# Side-chain replacements in a minibinder against a flavin reductase family protein

The binder, a miniprotein of 83 residues, covered a surface formed by the target's N-terminal helix, several strands and a run of loops rich in glycine and charged residues. The target was a flavin reductase family protein from Emcibacteraceae.

Target sequence: MMEKALAGAMRRYASSVSVVSCRDRDGNCYAVTATAVSSVSFDPPSMLVCLNRKTALADVLVKVEEFAINFLNSNQVAVSNDCAGGRKAGERVEAENWNMEGDGTPTLKGAQAVILCRRTENHTYGSHEIFIGDVVDVEIEEKVDPLIYLNGQYGTFSPFPAAE

Starting binder sequence: SDYAKLEFDDKEAIFTVTIKKGGKEVTKEVKGYGKTIEEIREEIEKIVKENISDEEKRELALEVFYWMMSQNIGENSVTVNLN

The two are predicted to dock like this:
């Protein structure tokens, strides 16, 4: 069956784990774990995220313009699990792990990178909404140590040893 | 028509497995609160194994459910035809 074959193919696709975050007009914060994240262009600098339309965050992001893409550090498995169903949507963003003061978009403390975006387009396809945003700010961690997801498992990146 | 369905209620952190066969329907909830994705998958796997006896159909349902939960994190519902 085509669905089983596609699922099998995707088990072989290694992904960096991200959490997408935003704030609604009432000030409530949302986050969802996502691997369907891509750069689009540098003219202008832009990002794409693909989210199920039924997620609380997707509902908000069709209405508000600002969101953040937070690339997770290899030590942030708990944040990934919390934002993938380990916590209710309204309970994921909290002051221990998140910069959430003021009116801005919440951002993840200790992330590998935080990319702040302004949504410019969104498109429905099937069960999902595709969001495109122009990059308005970027913060990066000095050490590159991303959280990876492959074959249903969390992992880290281990480069090949230098040749001798 | 026979099917297996996995739904995720993002707001409540609840996964729901529905299995329909022979006109009978079984629905089981898995609370996600406080659990890892692996723990949630194990509970879903148990439900599927207890309610789908055909090995090929069971494997199909589990592969698609794992795809929903693993490679397309944030997916809220998938239905698998078991006919």
């Amino acid at each position: 069956m085509m669905e089983k074959a596609l699922a099998g193919a995707m088990r072989r696709y290694a992904s960096s784990v991200s959490v997408v975050s935003c704030r609604d007009r009432d000030g409530n914060c949302y986050a969802v774990t996502a691997t369907a994240v891509s750069s689009v262009s540098f003219d202008p600098p832009s990002m794409l995220v693909c989210l199920n339309r039924k997620t609380a965050l997707a509902d908000v992001l069709v209405k508000v313009e600002e969101f953040a893409i937070n690339f997770l550090n290899s030590n942030q498995v708990a944040v990934s699990n919390d934002c993938a169903g380990g916590r209710k949507a309204g309970e994921r963003v909290e002051a221990e792990n998140w910069n959430m003061e003021g009116d801005g978009t919440p951002t993840l403390k200790g992330a590998q990178a935080v990319i702040l975006c302004r949504r410019t387009e969104n498109h429905t396809y099937g069960s999902h909404e595709i969001f495109i945003g122009d990059v308005v700010d970027v913060e990066i961690e000095e050490k590159v140590d991303p959280l990876i997801y492959l074959n249903g498992q969390y992992g880290t990146f281990s480069p090949f040893p230098a040749a001798e | 028509s026979d099917y297996a369905k996995l739904e995720f209620d993002d707001k409540e952190a609840i996964f729901t497995v529905t299995i329909k066969k022979g006109g009978k329907e079984v629905t089981k909830e898995v609370k996600g609160y406080g659990k890892t994705i692996e723990e949630i998958r194990e509970e879903i796997e148990k439900i599927v194994k207890e309610n789908i006896s055909d090995e090929e159909k069971r494997e199909l349902a589990l592969e698609v459910f794992y795809w929903m939960m693993s490679q397309n994190i944030g997916e809220n519902s998938v239905t698998v035809n078991l006919n």

In the starting model, the binder's second helix lay against target residues M1 to R11. Binder residues 10 to 13 and 33 to 37 met target A56 and the stretch from N81 to R92, while the binder loop from 70 to 76 reached target T33, N52, H128 and Y149.

All structures were computed, and every effect reported here reflects a prediction of interface quality, not a measurement. Each candidate was made from the running best and compared with it.

Candidate 1. Replacing K with R at position 11 and A with N at position 13 brought a large predicted loss. Binder K11, in a loop, had rested on target A56, and binder A13, on the second strand, had lain against target R87 and K88. The new sequence could not be placed reliably on the target. Either bulkier side chain may have crowded the site, but their effects could not be separated. The starting design remained the running best.

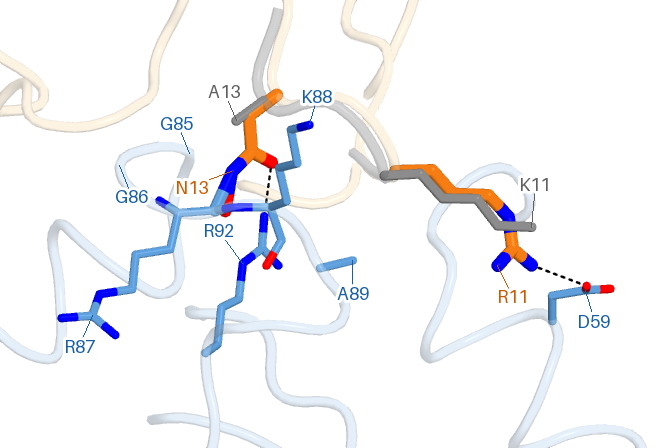
K to R at 11 and A to N at 13 near target A56, R87 and K88, with old side chains gray, new ones orange and target residues blue. The close-ups each come from a single predicted structure, whose polar contacts are dashed; the discussion ignores those that don't recur across predictions.

Candidate 2. S to D at position 77 was computed to be favorable. This binder loop serine had only grazed target N52 and K54, whereas aspartate lay against K54 and formed a salt bridge with it. Giving the lysine a negative partner probably explained the gain, although other contacts also moved: binder I73 reached target T35, and binder N76 let go of target N52 and K54. D77 was carried forward.

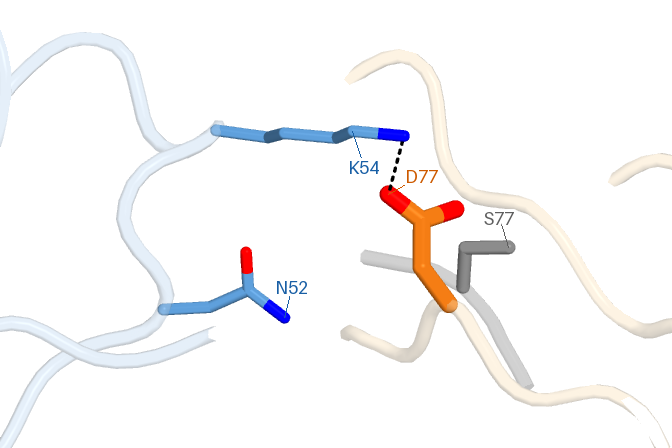
S to D at position 77, beside target N52 and K54.

Candidate 3. With W to Y at position 67, predicted affinity was essentially unchanged. From the binder's second helix, tryptophan had covered target L6, A7 and M10. Tyrosine kept A7 and M10 but lost L6, suggesting that a smaller aromatic ring could cover enough of this nonpolar patch. The running best kept W67.

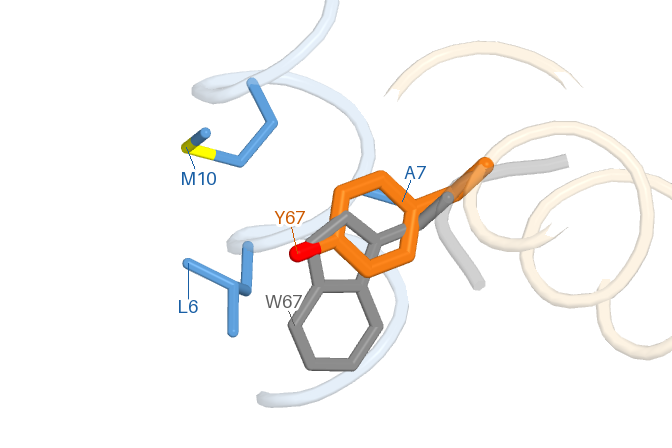
W to Y at position 67, with target L6, A7 and M10.

Candidate 4. L to W at position 60 ranked lower. Leucine, also on the binder's second helix, had made little contact with target K4, while tryptophan lay on both target M1 and K4. Farther away, however, binder I73 lost target T35 and Y149, and binder E75 lost target N52. The large ring may have gained local contact at the expense of the fit elsewhere. L60 was retained.

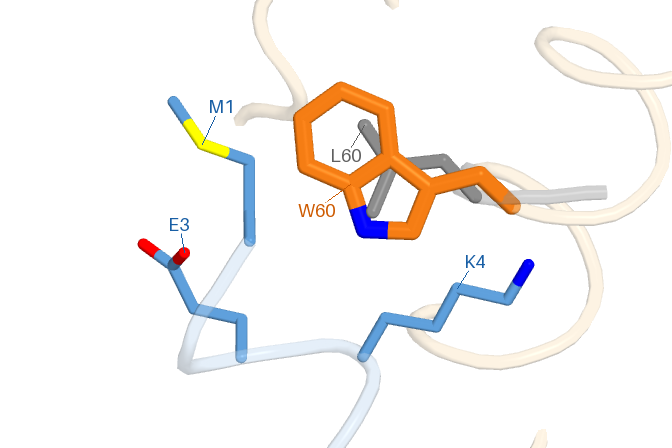
L to W at position 60, near target M1, E3 and K4.

Candidate 5. K to I at position 11 left the ranking about level. The binder's lysine had leaned on target A56, and isoleucine only brushed target A56, K88 and A89. Neither that packing nor the positive charge seemed essential here. The running best stayed as it was.

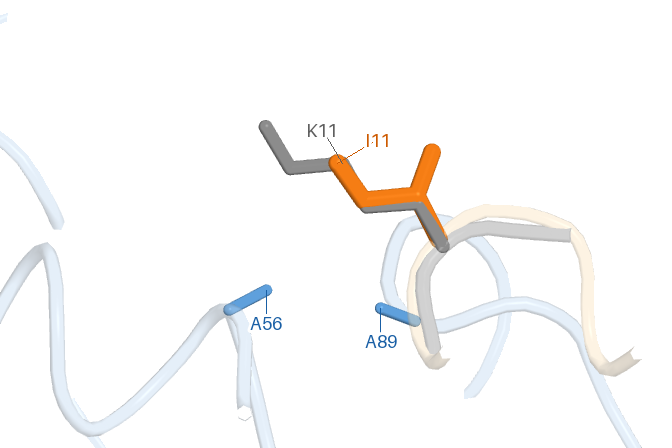
K to I at position 11, with target A56 and A89.

Candidate 6. On replacing I with Q at position 73, predicted affinity fell. The binder's isoleucine had reached from its loop into a patch formed by target V17, T33, T35, A84 and Y149. Glutamine made only glancing contacts with target V32, T33, L51, N52 and T55, and binder D77 stopped packing against target K54. In this arrangement of the loop, a long polar side chain was probably a poor substitute for the nonpolar one. I73 was kept.

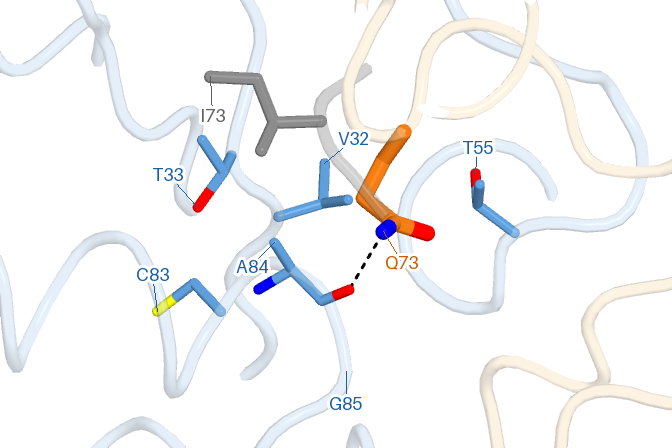
I to Q at position 73, with the old binder laid onto the new pose, near target V32, T33, T55 and A84.

Candidate 7. I to L at position 73 was computed to be neutral. Leucine preserved the contacts with target V17, T33, T35 and Y149, giving up only A84. Similar size and hydrophobicity apparently allowed it to do the same job despite its different branching. It was not adopted.

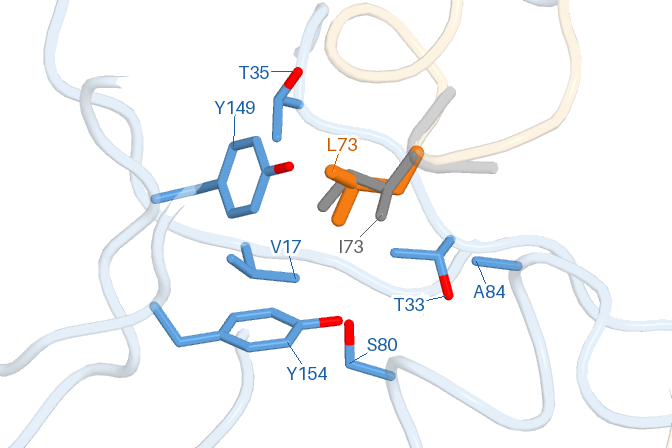
I to L at position 73, among target V17, T33, T35, A84 and Y149.

Candidate 8. A to L at position 13 was computed to be strongly unfavorable. The binder's alanine had sat against target K88, and with leucine no dependable model of the complex emerged. Together with candidate 1, which placed asparagine here, this suggested little room between the binder strand and the target loop. A13 stayed.

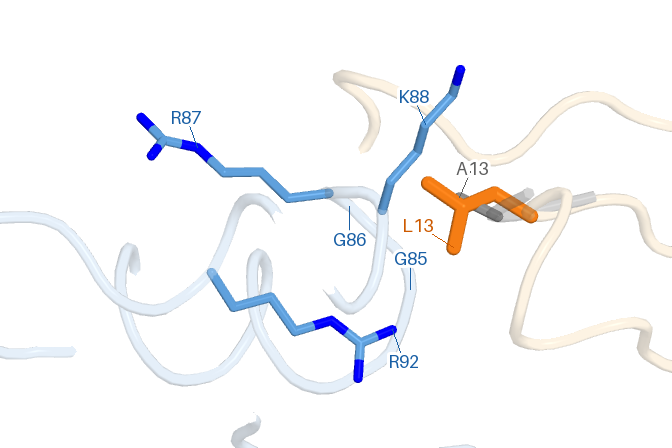
A to L at position 13, beside the target loop from G85 to K88 and target R92.

Candidate 9. With G to N at position 32, predicted affinity decreased. Both versions of this binder loop residue made only faint contact with target G85 and G86, so the local contacts did not explain the result. Elsewhere, binder T36 lost target N81 and binder I73 lost target T35. Glycine permits backbone angles that other residues adopt less readily, and the loop may have relied on that freedom. G32 was retained.

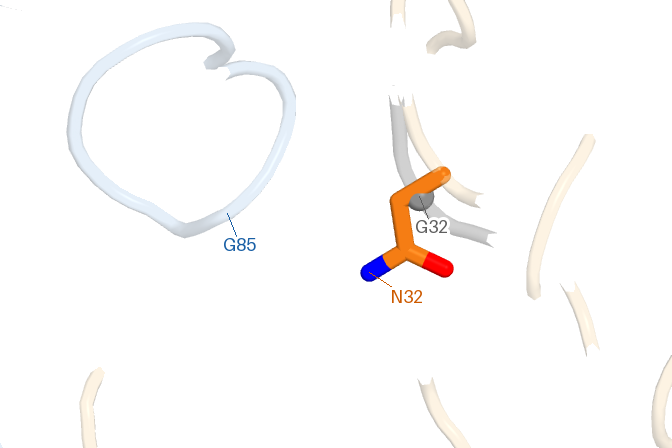
G to N at position 32, next to target G85.

Candidate 10. T to V at position 36, combined with V to A at position 64, ranked far lower. Binder T36, in the loop before the first helix, had rested on target N81, and binder V64, on the second helix, on target E3. The pair removed a hydroxyl at one site and nonpolar bulk at the other. With no trustworthy pose to inspect, neither replacement could be singled out, and both were discarded.

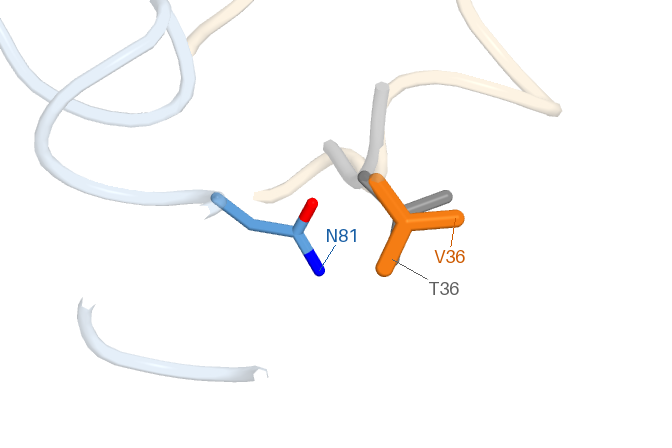
T to V at position 36, one of the two replacements, beside target N81.

Candidate 11. For D to L at position 10, predicted affinity fell sharply. The binder's loop aspartate had packed against target T55, hydrogen-bonded to the backbone of target A56 and formed a salt bridge with target R92. Its own backbone had paired with that of target A89. The leucine variant found no reliable placement, probably because a hydrocarbon side chain could neither accept a hydrogen bond nor balance the arginine's charge. D10 was kept.

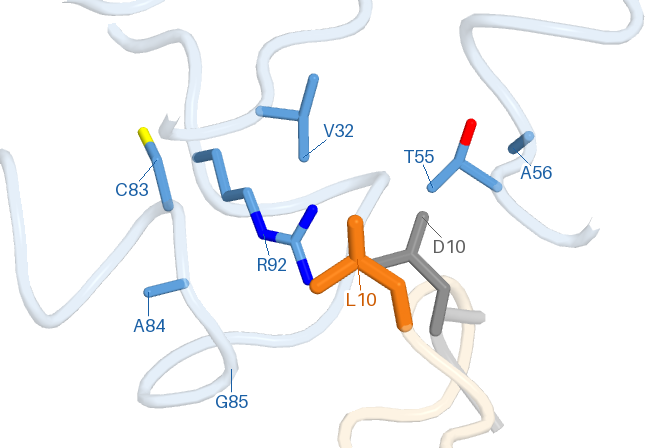
D to L at position 10, with target T55, A56 and R92.

Candidate 12. Y to E at position 33 gave a predicted gain. The binder's loop tyrosine had lain on target R87, while glutamate lay on target K88. A negative side chain plausibly suited this basic stretch, although no salt bridge was seen and the like charge of target E91 was close by. Binder L60 also picked up target M1, and binder Y66 picked up target N151, so part of the gain may have arisen elsewhere. E33 joined D77 in the running best.

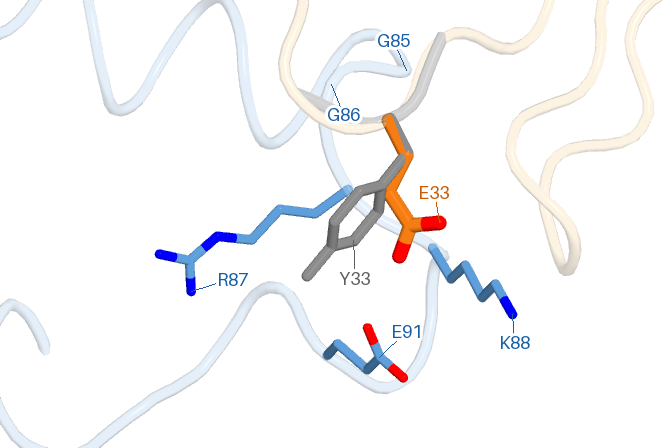
Y to E at position 33, near target R87, K88 and E91.

Candidate 13. E to L at position 33 with K to A at position 35 was computed to be unfavorable. Leucine gave up the glutamate's packing on target K88 and merely skimmed target G85 to K88. Binder position 35 had little contact with target N81 and G86 either way, while binder Y66 lost its contacts with target N151 and G152. The result fitted a preference for glutamate at 33, but the loss of K35 may also have mattered. Neither replacement was kept.

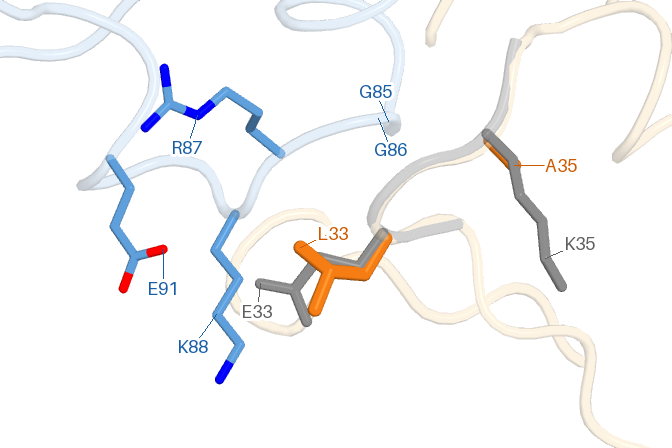
E to L at 33 and K to A at 35, alongside target G85 to K88 and E91.

Candidate 14. When Q to V at position 71 was paired with I to S at position 73, predicted affinity increased. Binder Q71 had made a backbone hydrogen bond to target T35. Valine instead made one to target Y149 and packed against target Y149 and Y154. Serine at 73 held no persistent contact, abandoning the patch that isoleucine had filled. The pose shifted, and binder E63 gained a salt bridge with target K4 while binder V64 left target E3. Valine may have taken over the loop's nonpolar role, which would reconcile this result with candidate 6, but neither replacement was tested alone. Both were carried forward.

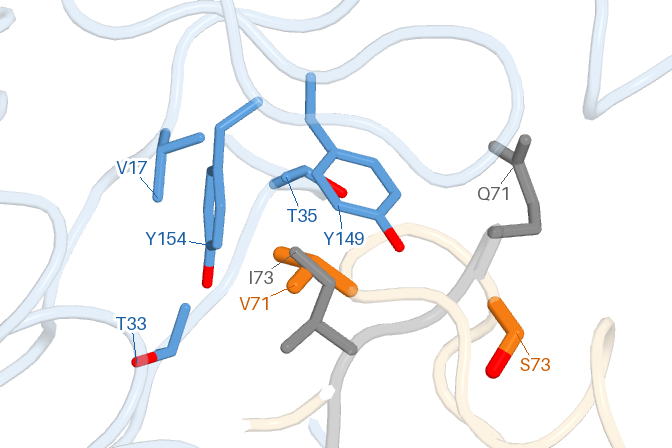
Q to V at 71 and I to S at 73, with the old binder laid onto the new pose, near target T33, T35, Y149 and Y154.

Candidate 15. D to L at position 10, now made in the updated running best, produced a large predicted loss. The binder's aspartate had still engaged target T55, A56, A89 and R92, with an added backbone hydrogen bond to R92. Leucine again left the complex without a credible pose, suggesting that the rearranged interface still depended on this polar anchor. D10 remained.

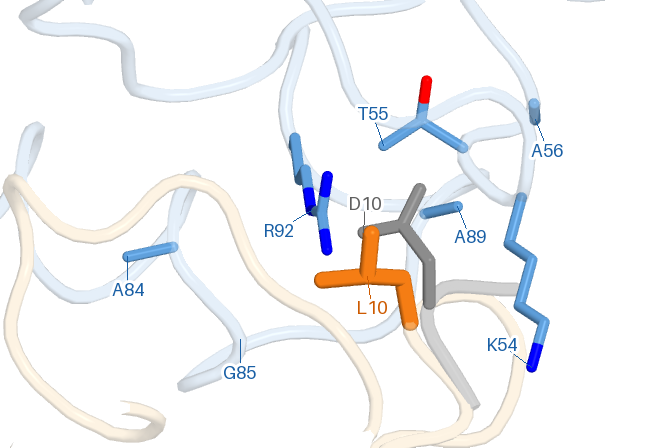
D to L at position 10, among target T55, A56, A89 and R92.

Candidate 16. E to Y at position 75 together with N to G at position 76 ranked higher. Binder E75 had scarcely reached target N52, whereas tyrosine lay against target A84. Glycine gave up most of the asparagine's contact with target N52 and K54. Binder V71 gained target T33, and binder R41 regained a hydrogen bond to the backbone of target G152, though the salt bridge from binder E63 to target K4 was lost. The ring may have supplied useful packing while glycine let the loop settle, but their contributions were not separated. Both were adopted.

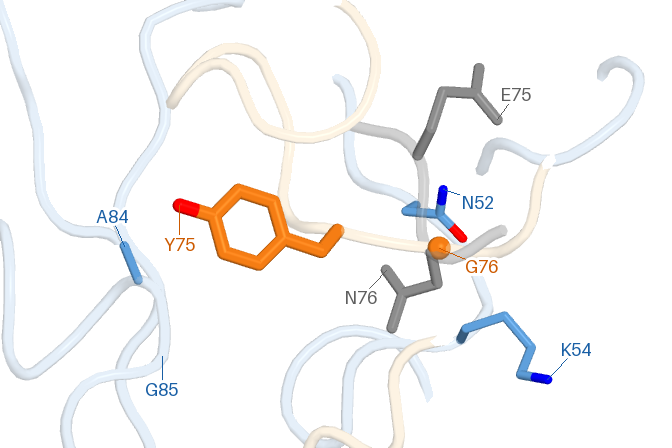
E to Y at 75 and N to G at 76, with the old binder laid onto the new pose, near target N52, K54 and A84.

Candidate 16 was the overall best, carrying E33, V71, S73, Y75, G76 and D77. It ranked far higher than the starting design, and its interface was predicted with confidence. In this model, binder S73 lay on target L51 and hydrogen-bonded to target H128, while the backbones of binder V71, N72 and S73 paired with those of target T35, A36 and N52.

Final binder sequence: SDYAKLEFDDKEAIFTVTIKKGGKEVTKEVKGEGKTIEEIREEIEKIVKENISDEEKRELALEVFYWMMSVNSGYGDVTVNLN

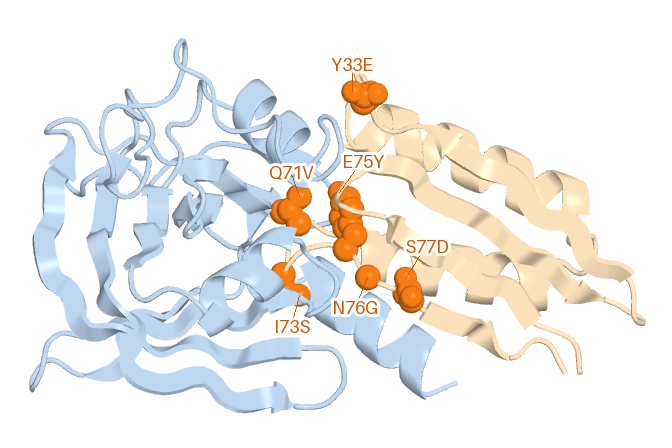
The final complex, with the target pale blue, the binder pale orange and side chains that differ from the start as orange spheres.

For this target, the predictions favored aspartate at binder position 10, facing target A56 and R92, and a small alanine at 13 against target K88. They also favored acidic residues near the target's lysines, with D77 at K54 and E33 at K88, and glycine over asparagine at binder position 32. Either tryptophan or tyrosine at binder position 67 served to cover target A7 and M10. Binder I37 on target N81 and A84, and binder R41 at target Y149, were also part of the interface, though neither was varied.

The binder loop near target T33 and Y149 appeared to need a nonpolar side chain: isoleucine or leucine at 73, or, ranking higher, valine at 71 paired with serine at 73. Y75 against target A84 was favored together with G76. The predictions argued most strongly against leucine at binder position 10, added bulk at 13 and the combination of V36 with A64, and less strongly against tryptophan at 60, glutamine at 73 and the pairing of L33 with A35.